# Fitting a minibinder to the lipoprotein MAH_0816

The target is the putative lipoprotein MAH_0816 from Mycobacterium avium subsp. hominissuis.

Target sequence: CSSRSASAVSSTATVTVDGKDSTMHIVKCTQLEWYRMINIGSDFAGAKIVIDQRAHPVTAESVRIQNLNGFTGMYSRGGDGNADLRLSGDKFTITGTAHGYKADKPGDAATATFKIVTAC

Starting minibinder, 93 residues: DVNRPGFVAFLFLEAPGGELVLVFALMKRIPEGNRVRFRWRAKIVIKYPSGRVVTLHRRFDLVFRAPDVTFKNVERAFDRRIKEIVREYLESQ

This is the structural model for those sequences.
């Protein structure tokens, strides 16, 4: 029972952007009021999720993606794109679409699909 | 996208003192000839390591020449301005 770090089961996450998987080993979960905040990876390459735990049903308030499969962008509830949050045990699965840009054409708007599997 | 009235932008970050910061923002795009003004209204929620929570309300404009309006440029300028506002607030405390 000591094979885990002081961080919970949240030590591994998979982020798929336009069908390309990135496995990340830094997952930090924090809480601000009823918002669960999940920080995956780094400021250079990763994802940030805000979950509204008072929503009915519980929903992803925002998803920001930084430099994964060359894509940087975001989804926010009420804006362009979409996100679906599913809970299975302690696992969060968030799927949807985000708007942003691709590294090779940063002046052009782009969209990407995403799937994020993580746990706190 | 950044061109829609009422665009909602979220940013969360961890400040050097361990504060957690969550930002909700609404944006209005105002064309001004060869320039575009992005007028933001931001609600900035800060949670200190002690558990104390403070909420700030700030308004600011970001002005670009029309050719410079891209998702990347607007997002980076927004993020930078929010980080500046948060830093100045925390340093004044």
């Amino acid at each position: 029972c000591s094979s885990r770090s002081a961080s919970a089961v949240s030590s591994t996450a998979t982020v798929t952007v336009d069908g390309k998987d990135s496995t990340m080993h830094i997952v930090k979960c924090t809480q601000l009021e009823w918002y669960r905040m999940i920080n995956i990876g780094s400021d250079f390459a990763g994802a940030k999720i805000v979950i509204d735990q008072r929503a009915h049903p519980v929903t992803a308030e925002s998803v920001r993606i930084q430099n994964l499969n060359g894509f940087t962008g975001m989804y926010s509830r009420g804006g362009d794109g979409n996100a679906d949050l599913r809970l299975s045990g302690d696992k969060f699965t968030i799927t949807g679409t985000a708007h942003g840009y691709k590294a090779d054409k940063p002046g052009d708007a782009a969209t990407a699909t995403f799937k994020i599997v993580t746990a706190c | 996208d950044v061109n829609r009235p009422g665009f909602v932008a979220f940013l969360f970050l961890e400040a050097p003192g361990g504060e957690l910061v969550l930002v909700f923002a609404l944006m209005k795009r105002i064309p001004e000839g060869n320039r575009v003004r992005f007028r933001w209204r931001a609600k900035i929620v800060i949670k200190y390591p002690s558990g104390r929570v403070v909420t700030l309300h700030r308004r600011f404009d970001l002005v670009f020449r029309a050719p410079d309006v891209t998702f990347k440029n607007v997002e980076r300028a927004f993020d930078r301005r929010i980080k500046e506002i948060v830093r100045e607030y925390l340093e004044s405390q």

The site consists mostly of target strands, where hydrophobic Leu32, Tyr35, Met37, Val50 and Met74 lie among charged residues such as Lys28 and Arg64. The binder meets it chiefly with three strands and a helix.

All structures and binding effects here are inferred by computation, not observed in experiments. Each trial modifies the incumbent, the best design so far.

## Trial 1

Problem: Binder Arg4 and Leu11 graze target Asp80 and Arg64, respectively. Binder Lys47 touches target Leu32 and hydrogen-bonds to the Gln31 backbone, while binder Thr70 meets target Gly107. What does Arg4Lys/Leu11Met/Lys47Gln/Thr70Val do?

Solution: Predicted affinity increases, and all four substitutions carry forward. Lys4 forms a salt bridge with target Asp80, while the other three preserve their contacts. Unchanged binder Phe10 also packs more extensively, so no single substitution can take the credit.

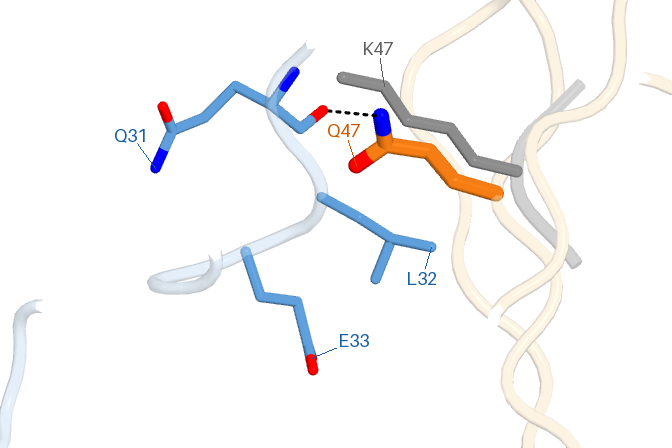
Lys47Gln beside target Gln31, Leu32 and Glu33, with the old side chain gray, the new one orange and target residues blue. Here and below, any dashes link polar atoms that lie close in one sampled model; the text counts only contacts that most of the models share.

## Trial 2

Problem: On binder strand 2, Leu20 rests against target Thr30 and Met37, and Leu22 against target Tyr35, Met37 and Val50. Binder Asp1 brushes target Asp80 and His99. How does Asp1Leu/Leu20Ile/Leu22Phe fare?

Solution: It ranks far lower. Phe22 adds target Leu32, but Ile20 nearly disengages and Leu1 finds no lasting partner. The surface around target Met37 may suit leucine's shape better than these other hydrophobic side chains.

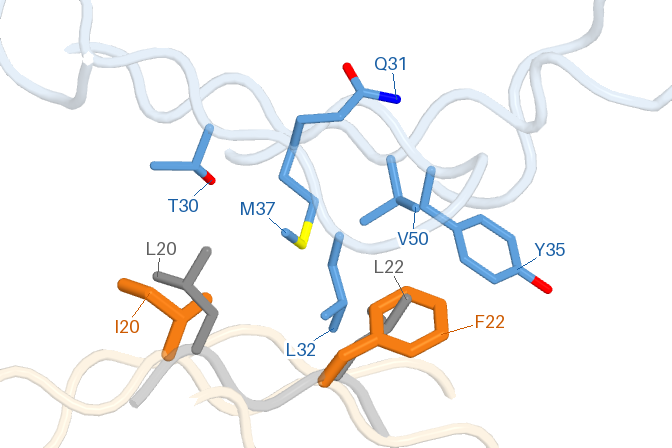
Leu20Ile/Leu22Phe with target Thr30, Leu32, Tyr35, Met37 and Val50.

## Trial 3

Problem: Val8, on binder strand 1, contacts target Ser76, Gly78 and Gly79. The binder's helical Glu75 and Asp79 both pair with target Arg64. What follows from Val8Ala/Glu75Ser/Asp79Glu?

Solution: The predicted effect is negative. Glu79 keeps its salt bridge, Ser75 loses contact, and Ala8 only skims target Met74. Alanine may be too small to replace valine's packing, though this trial does not isolate it.

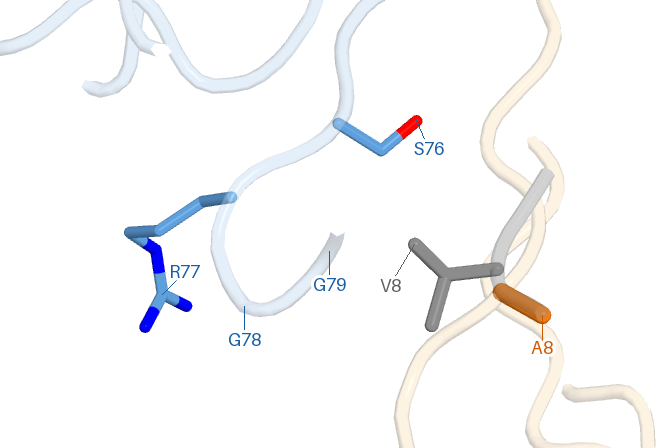
Val8Ala beside target Ser76, Arg77, Gly78 and Gly79.

## Trial 4

Problem: Gln47, on binder strand 3, hydrogen-bonds to the target's Gln31 backbone. Binder Val21 grazes target Leu32, and binder Val53 touches target Glu33. Where does Val21Tyr/Gln47Tyr/Val53Lys rank?

Solution: It ranks far lower. Tyr47 hydrogen-bonds to target Glu33 and Lys53 forms a salt bridge with it, while Tyr21 has no steady partner. These new polar contacts, which compete with water, may not repay the lost backbone bond and altered strand 1 packing.

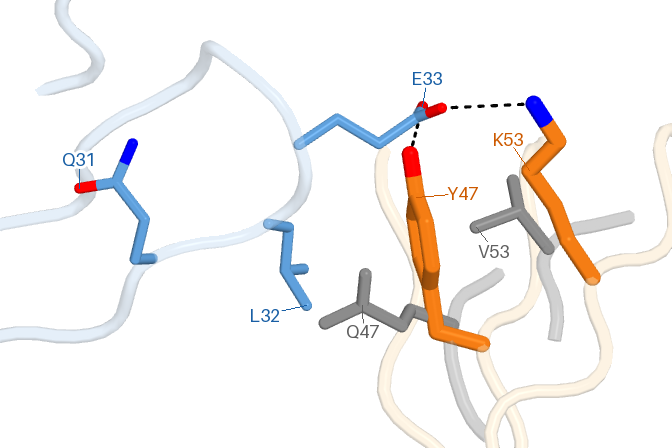
Gln47Tyr/Val53Lys with target Gln31, Leu32 and Glu33.

## Trial 5

Problem: Along binder strand 1, Ala9 skims target Met74 and Ser76; Phe10 contacts target Val50, Ser62, Val63, Arg64 and Met74; and Phe12 covers target Met37, Asn39, Lys48 and Val50. What does Ala9Met/Phe10Ile/Phe12His do?

Solution: Predicted affinity is about the same, and the incumbent stays. Met9 reaches target Met74, Ile10 lies against target Glu61, Ser62 and Ser76, and His12 hydrogen-bonds to target Asn39. Small gains and losses may cancel.

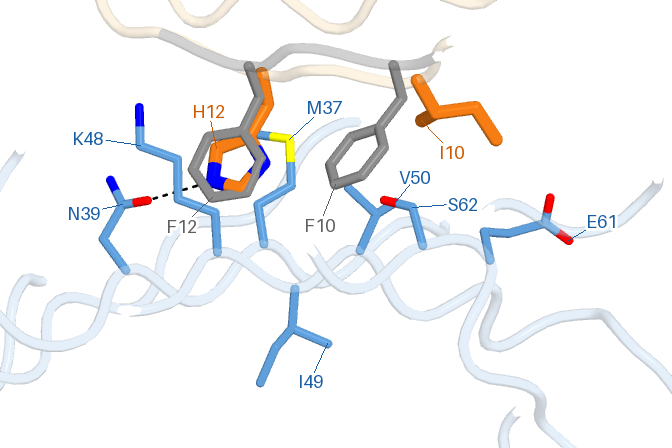
Phe10Ile/Phe12His with target Met37, Asn39, Lys48, Val50, Glu61 and Ser62.

## Trial 6

Problem: Binder Phe10 spans the target from Val50 to Met74 and makes a backbone hydrogen bond to target Arg64. What happens with Phe10Ile alone?

Solution: Predicted affinity increases slightly, giving a new incumbent. Ile10 contacts target Glu61, Ser62 and Ser76, with backbone hydrogen bonds to both serines. A smaller, beta-branched side chain suits a strand and may let this one settle better against the target.

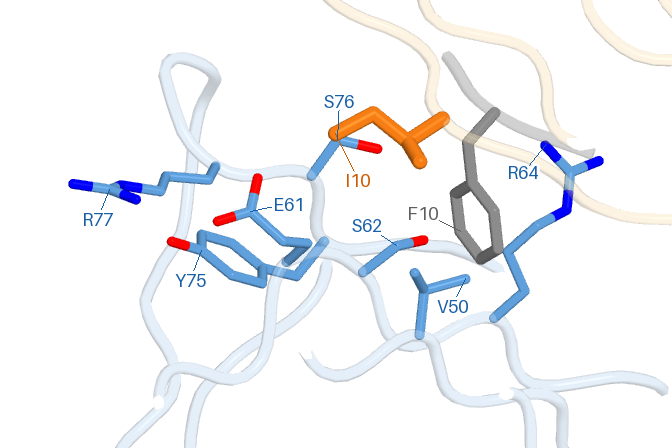
Phe10Ile among target Val50, Glu61, Ser62, Arg64 and Ser76.

## Trial 7

Problem: Binder Lys4 pairs with target Asp80, binder Phe12 covers the patch around target Met37 and Val50, and binder Phe24 meets target Tyr35. How does Lys4Tyr/Phe12Ile/Phe24Met compare?

Solution: Predicted affinity decreases sharply. Tyr4 disengages, Ile12 gives up target Ile38, Asn39 and Ile49, and Met24 retains target Tyr35. Removing two flat rings from the interface may spoil the fit, but the contacts do not single out a cause.

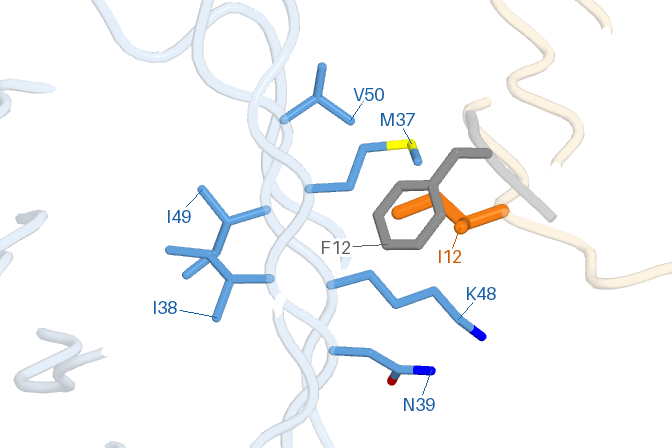
Phe12Ile with target Met37, Ile38, Asn39, Lys48, Ile49 and Val50.

## Trial 8

Problem: Binder Ala9 lightly touches target Met74 and Ser76, while binder Phe38, Ala66 and Val74 make no lasting target contact. What is the effect of Ala9Met/Phe38Tyr/Ala66Glu/Val74Ile?

Solution: The combination is predicted to be harmless, but is not kept. The longer Met9 leans on target Met74, and the other three remain unengaged. Lost contacts with target Gly78 and Asp80 might offset the added packing.

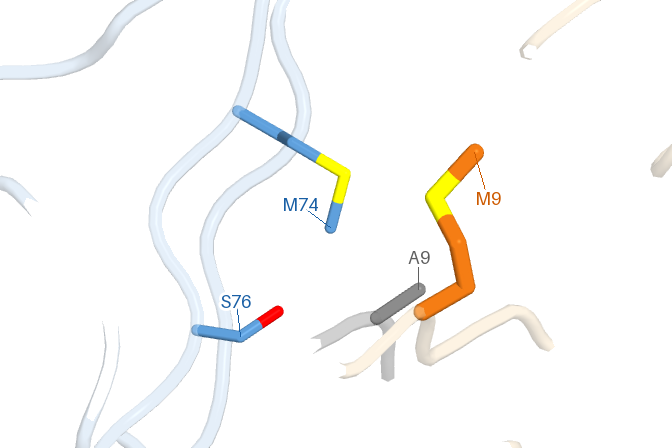
Ala9Met beside target Met74 and Ser76.

## Trial 9

Problem: Glu75, on the binder's helix, forms a salt bridge with target Arg64. What does Glu75Ala do?

Solution: The design ranks about level, so Glu75 stays. Ala75 has no steady target contact. The bridge appears dispensable, perhaps because binder Asp79 also offers that arginine a negative charge.

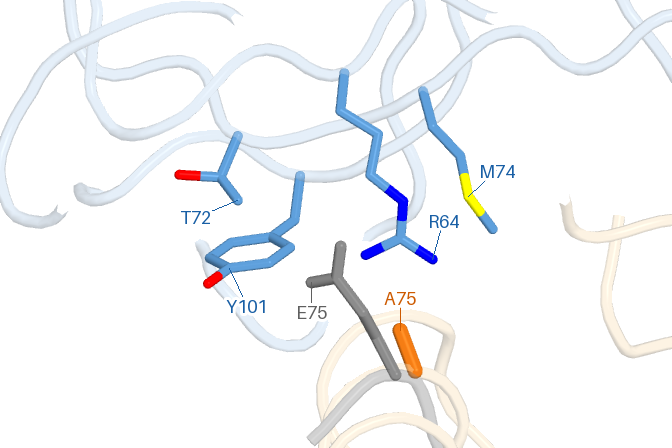
Glu75Ala with target Arg64, Thr72, Met74 and Tyr101.

## Trial 10

Problem: Binder Ala9 grazes target Met74, binder Met11 touches target Arg64, and binder Phe12 covers the target's Met37 patch. The binder's own Lys28 has no steady target partner. How does Ala9Met/Met11Phe/Phe12His/Lys28Glu fare?

Solution: The predicted effect is roughly neutral, leaving the incumbent in place. Met9 engages target Met74, Phe11 retains target Arg64, and Glu28 stays free. His12 contacts target Met37, Lys48 and Val50, just as Ile12 does in trial 7, so that narrower footprint alone seems insufficient to explain the earlier drop.

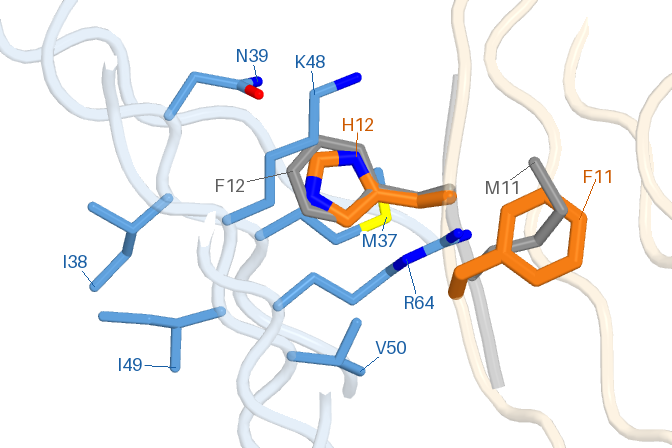
Met11Phe/Phe12His with target Met37, Asn39, Lys48, Val50 and Arg64.

## Trial 11

Problem: Binder Met11 and Asp79 both engage target Arg64, binder Phe12 lies over target Met37 and Val50, and the binder's loop residue Val2 is unengaged. What follows from Val2Pro/Met11Pro/Phe12His/Asp79Glu?

Solution: This set is predicted to be very harmful, and the binder shifts position. Pro11 contacts target Ser62, Arg64 and Met74, and His12 hydrogen-bonds to target Asn39, but Pro2 and Glu79 lack steady partners. Proline restricts the backbone and has no amide hydrogen, so Pro11 plausibly distorts strand 1.

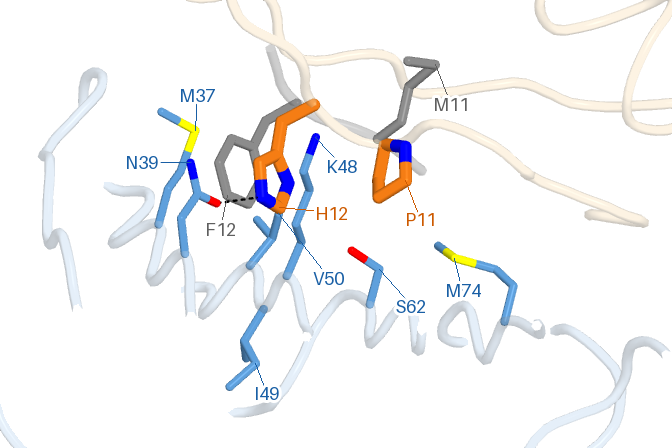
Met11Pro/Phe12His with target Met37, Asn39, Lys48, Ser62 and Met74.

## Trial 12

Problem: Binder Val8 meets target Ser76, Gly78 and Gly79; binder Phe12 and Leu20 share target Met37; and binder Glu14 pairs with target Lys28. Where does Val8Gln/Phe12His/Glu14Trp/Leu20His rank?

Solution: It ranks far lower. Its placement on the target is too uncertain to describe new contacts. Making three hydrophobic positions more polar while removing a salt bridge probably strips away too much of the interface.

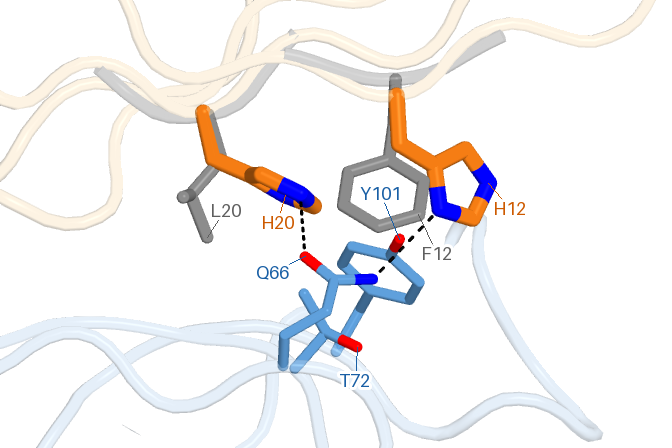
Phe12His/Leu20His, with the old binder overlaid on the new pose, near target Gln66, Thr72 and Tyr101.

## Trial 13

Problem: Binder Asp79 pairs with target Arg64, while binder Met27 on strand 2 and Arg76 on the helix have no lasting target contact. What does Met27Ala/Arg76Glu/Asp79Glu do?

Solution: The predicted effect is positive, and all three substitutions join the incumbent. Glu79 keeps the salt bridge, Glu76 brushes target Tyr101, and Ala27 stays unengaged. Binder Ile10 gains a backbone hydrogen bond to target Arg64. A more acidic helix may suit that arginine, though the individual contributions are unresolved.

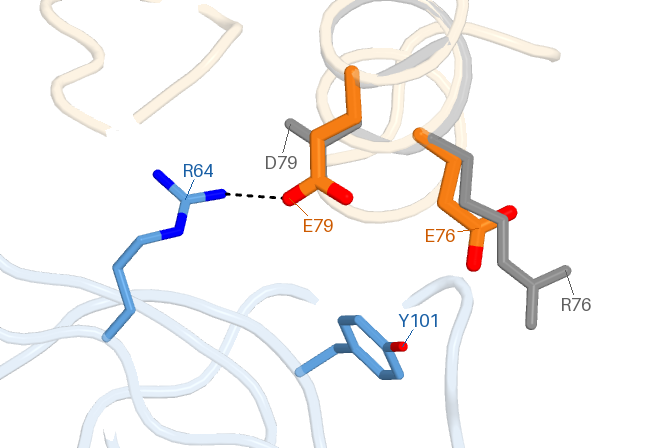
Arg76Glu/Asp79Glu beside target Arg64 and Tyr101.

## Trial 14

Problem: Binder Glu75 now shares target Arg64 with binder Glu79. How does Glu75Ser compare?

Solution: Predicted affinity hardly changes, and the incumbent stands. Ser75 loses the bridge. As with alanine here, the acid at binder position 79 seems sufficient.

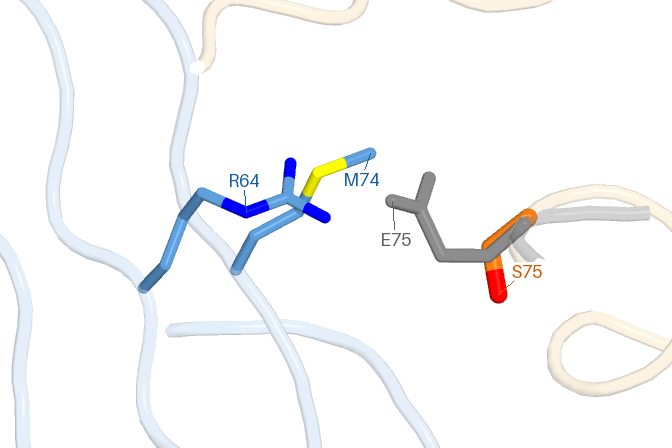
Glu75Ser beside target Arg64 and Met74.

## Trial 15

Problem: Lys4, in a binder loop, forms a salt bridge with target Asp80. What happens with Lys4Asn?

Solution: It is predicted to be harmless, though Lys4 is retained. Asn4 makes no steady target contact, suggesting that this bridge between loops contributes little.

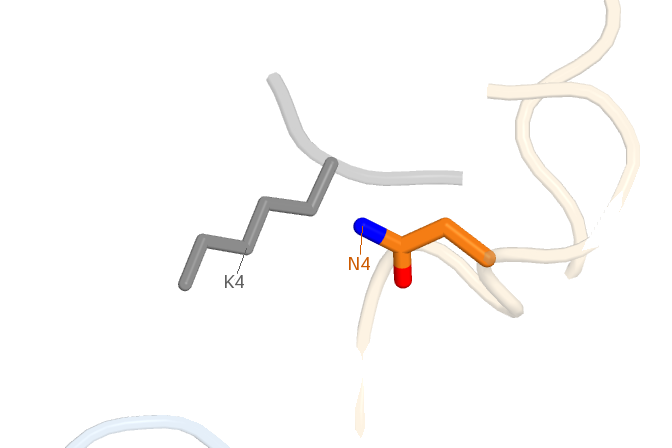
Lys4Asn, with the old binder overlaid on the new pose and no target residue near enough to draw.

## The design and its lessons

The best design comes from trial 13 and ranks far higher than the start, with a confidently predicted interface. It carries Arg4Lys/Phe10Ile/Leu11Met/Met27Ala/Lys47Gln/Thr70Val/Arg76Glu/Asp79Glu.

Final sequence: DVNKPGFVAIMFLEAPGGELVLVFALAKRIPEGNRVRFRWRAKIVIQYPSGRVVTLHRRFDLVFRAPDVVFKNVEEAFERRIKEIVREYLESQ

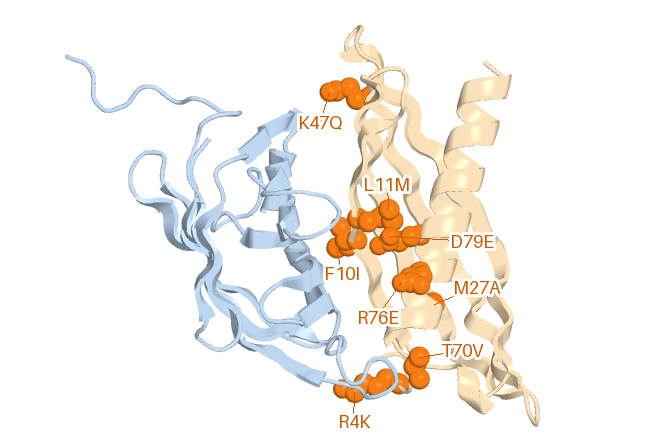
The whole final complex, with the target pale blue, the binder pale orange and side chains that differ from the start as orange spheres.

The predictions favor binder strands with well-fitted hydrophobic side chains: Val8 by target Gly78 and Gly79, Ile10 by target Ser62 and Ser76, and Phe12, Leu20, Leu22 and Phe24 across the target's Tyr35, Met37 and Val50 patch. Histidine appears tolerable at binder position 12. Only Ile10's slight advantage is isolated; the other preferences rest on combined substitutions.

They also favor binder Gln47 bonding to the target's Gln31 backbone and an acid at binder position 79 facing target Arg64, whereas the salt bridges from binder positions 4 and 75 are individually dispensable. Binder Glu14 pairs with target Lys28 and binder Phe71 covers target Met74 and Tyr101, though neither is tested alone.

The combinations that rank lower suggest what to avoid in the binder: proline within strand 1, shrinking Val8, reshaping the strand 2 leucines, tyrosine at position 47, removing both rings at positions 12 and 24, and making several hydrophobic contacts polar at once.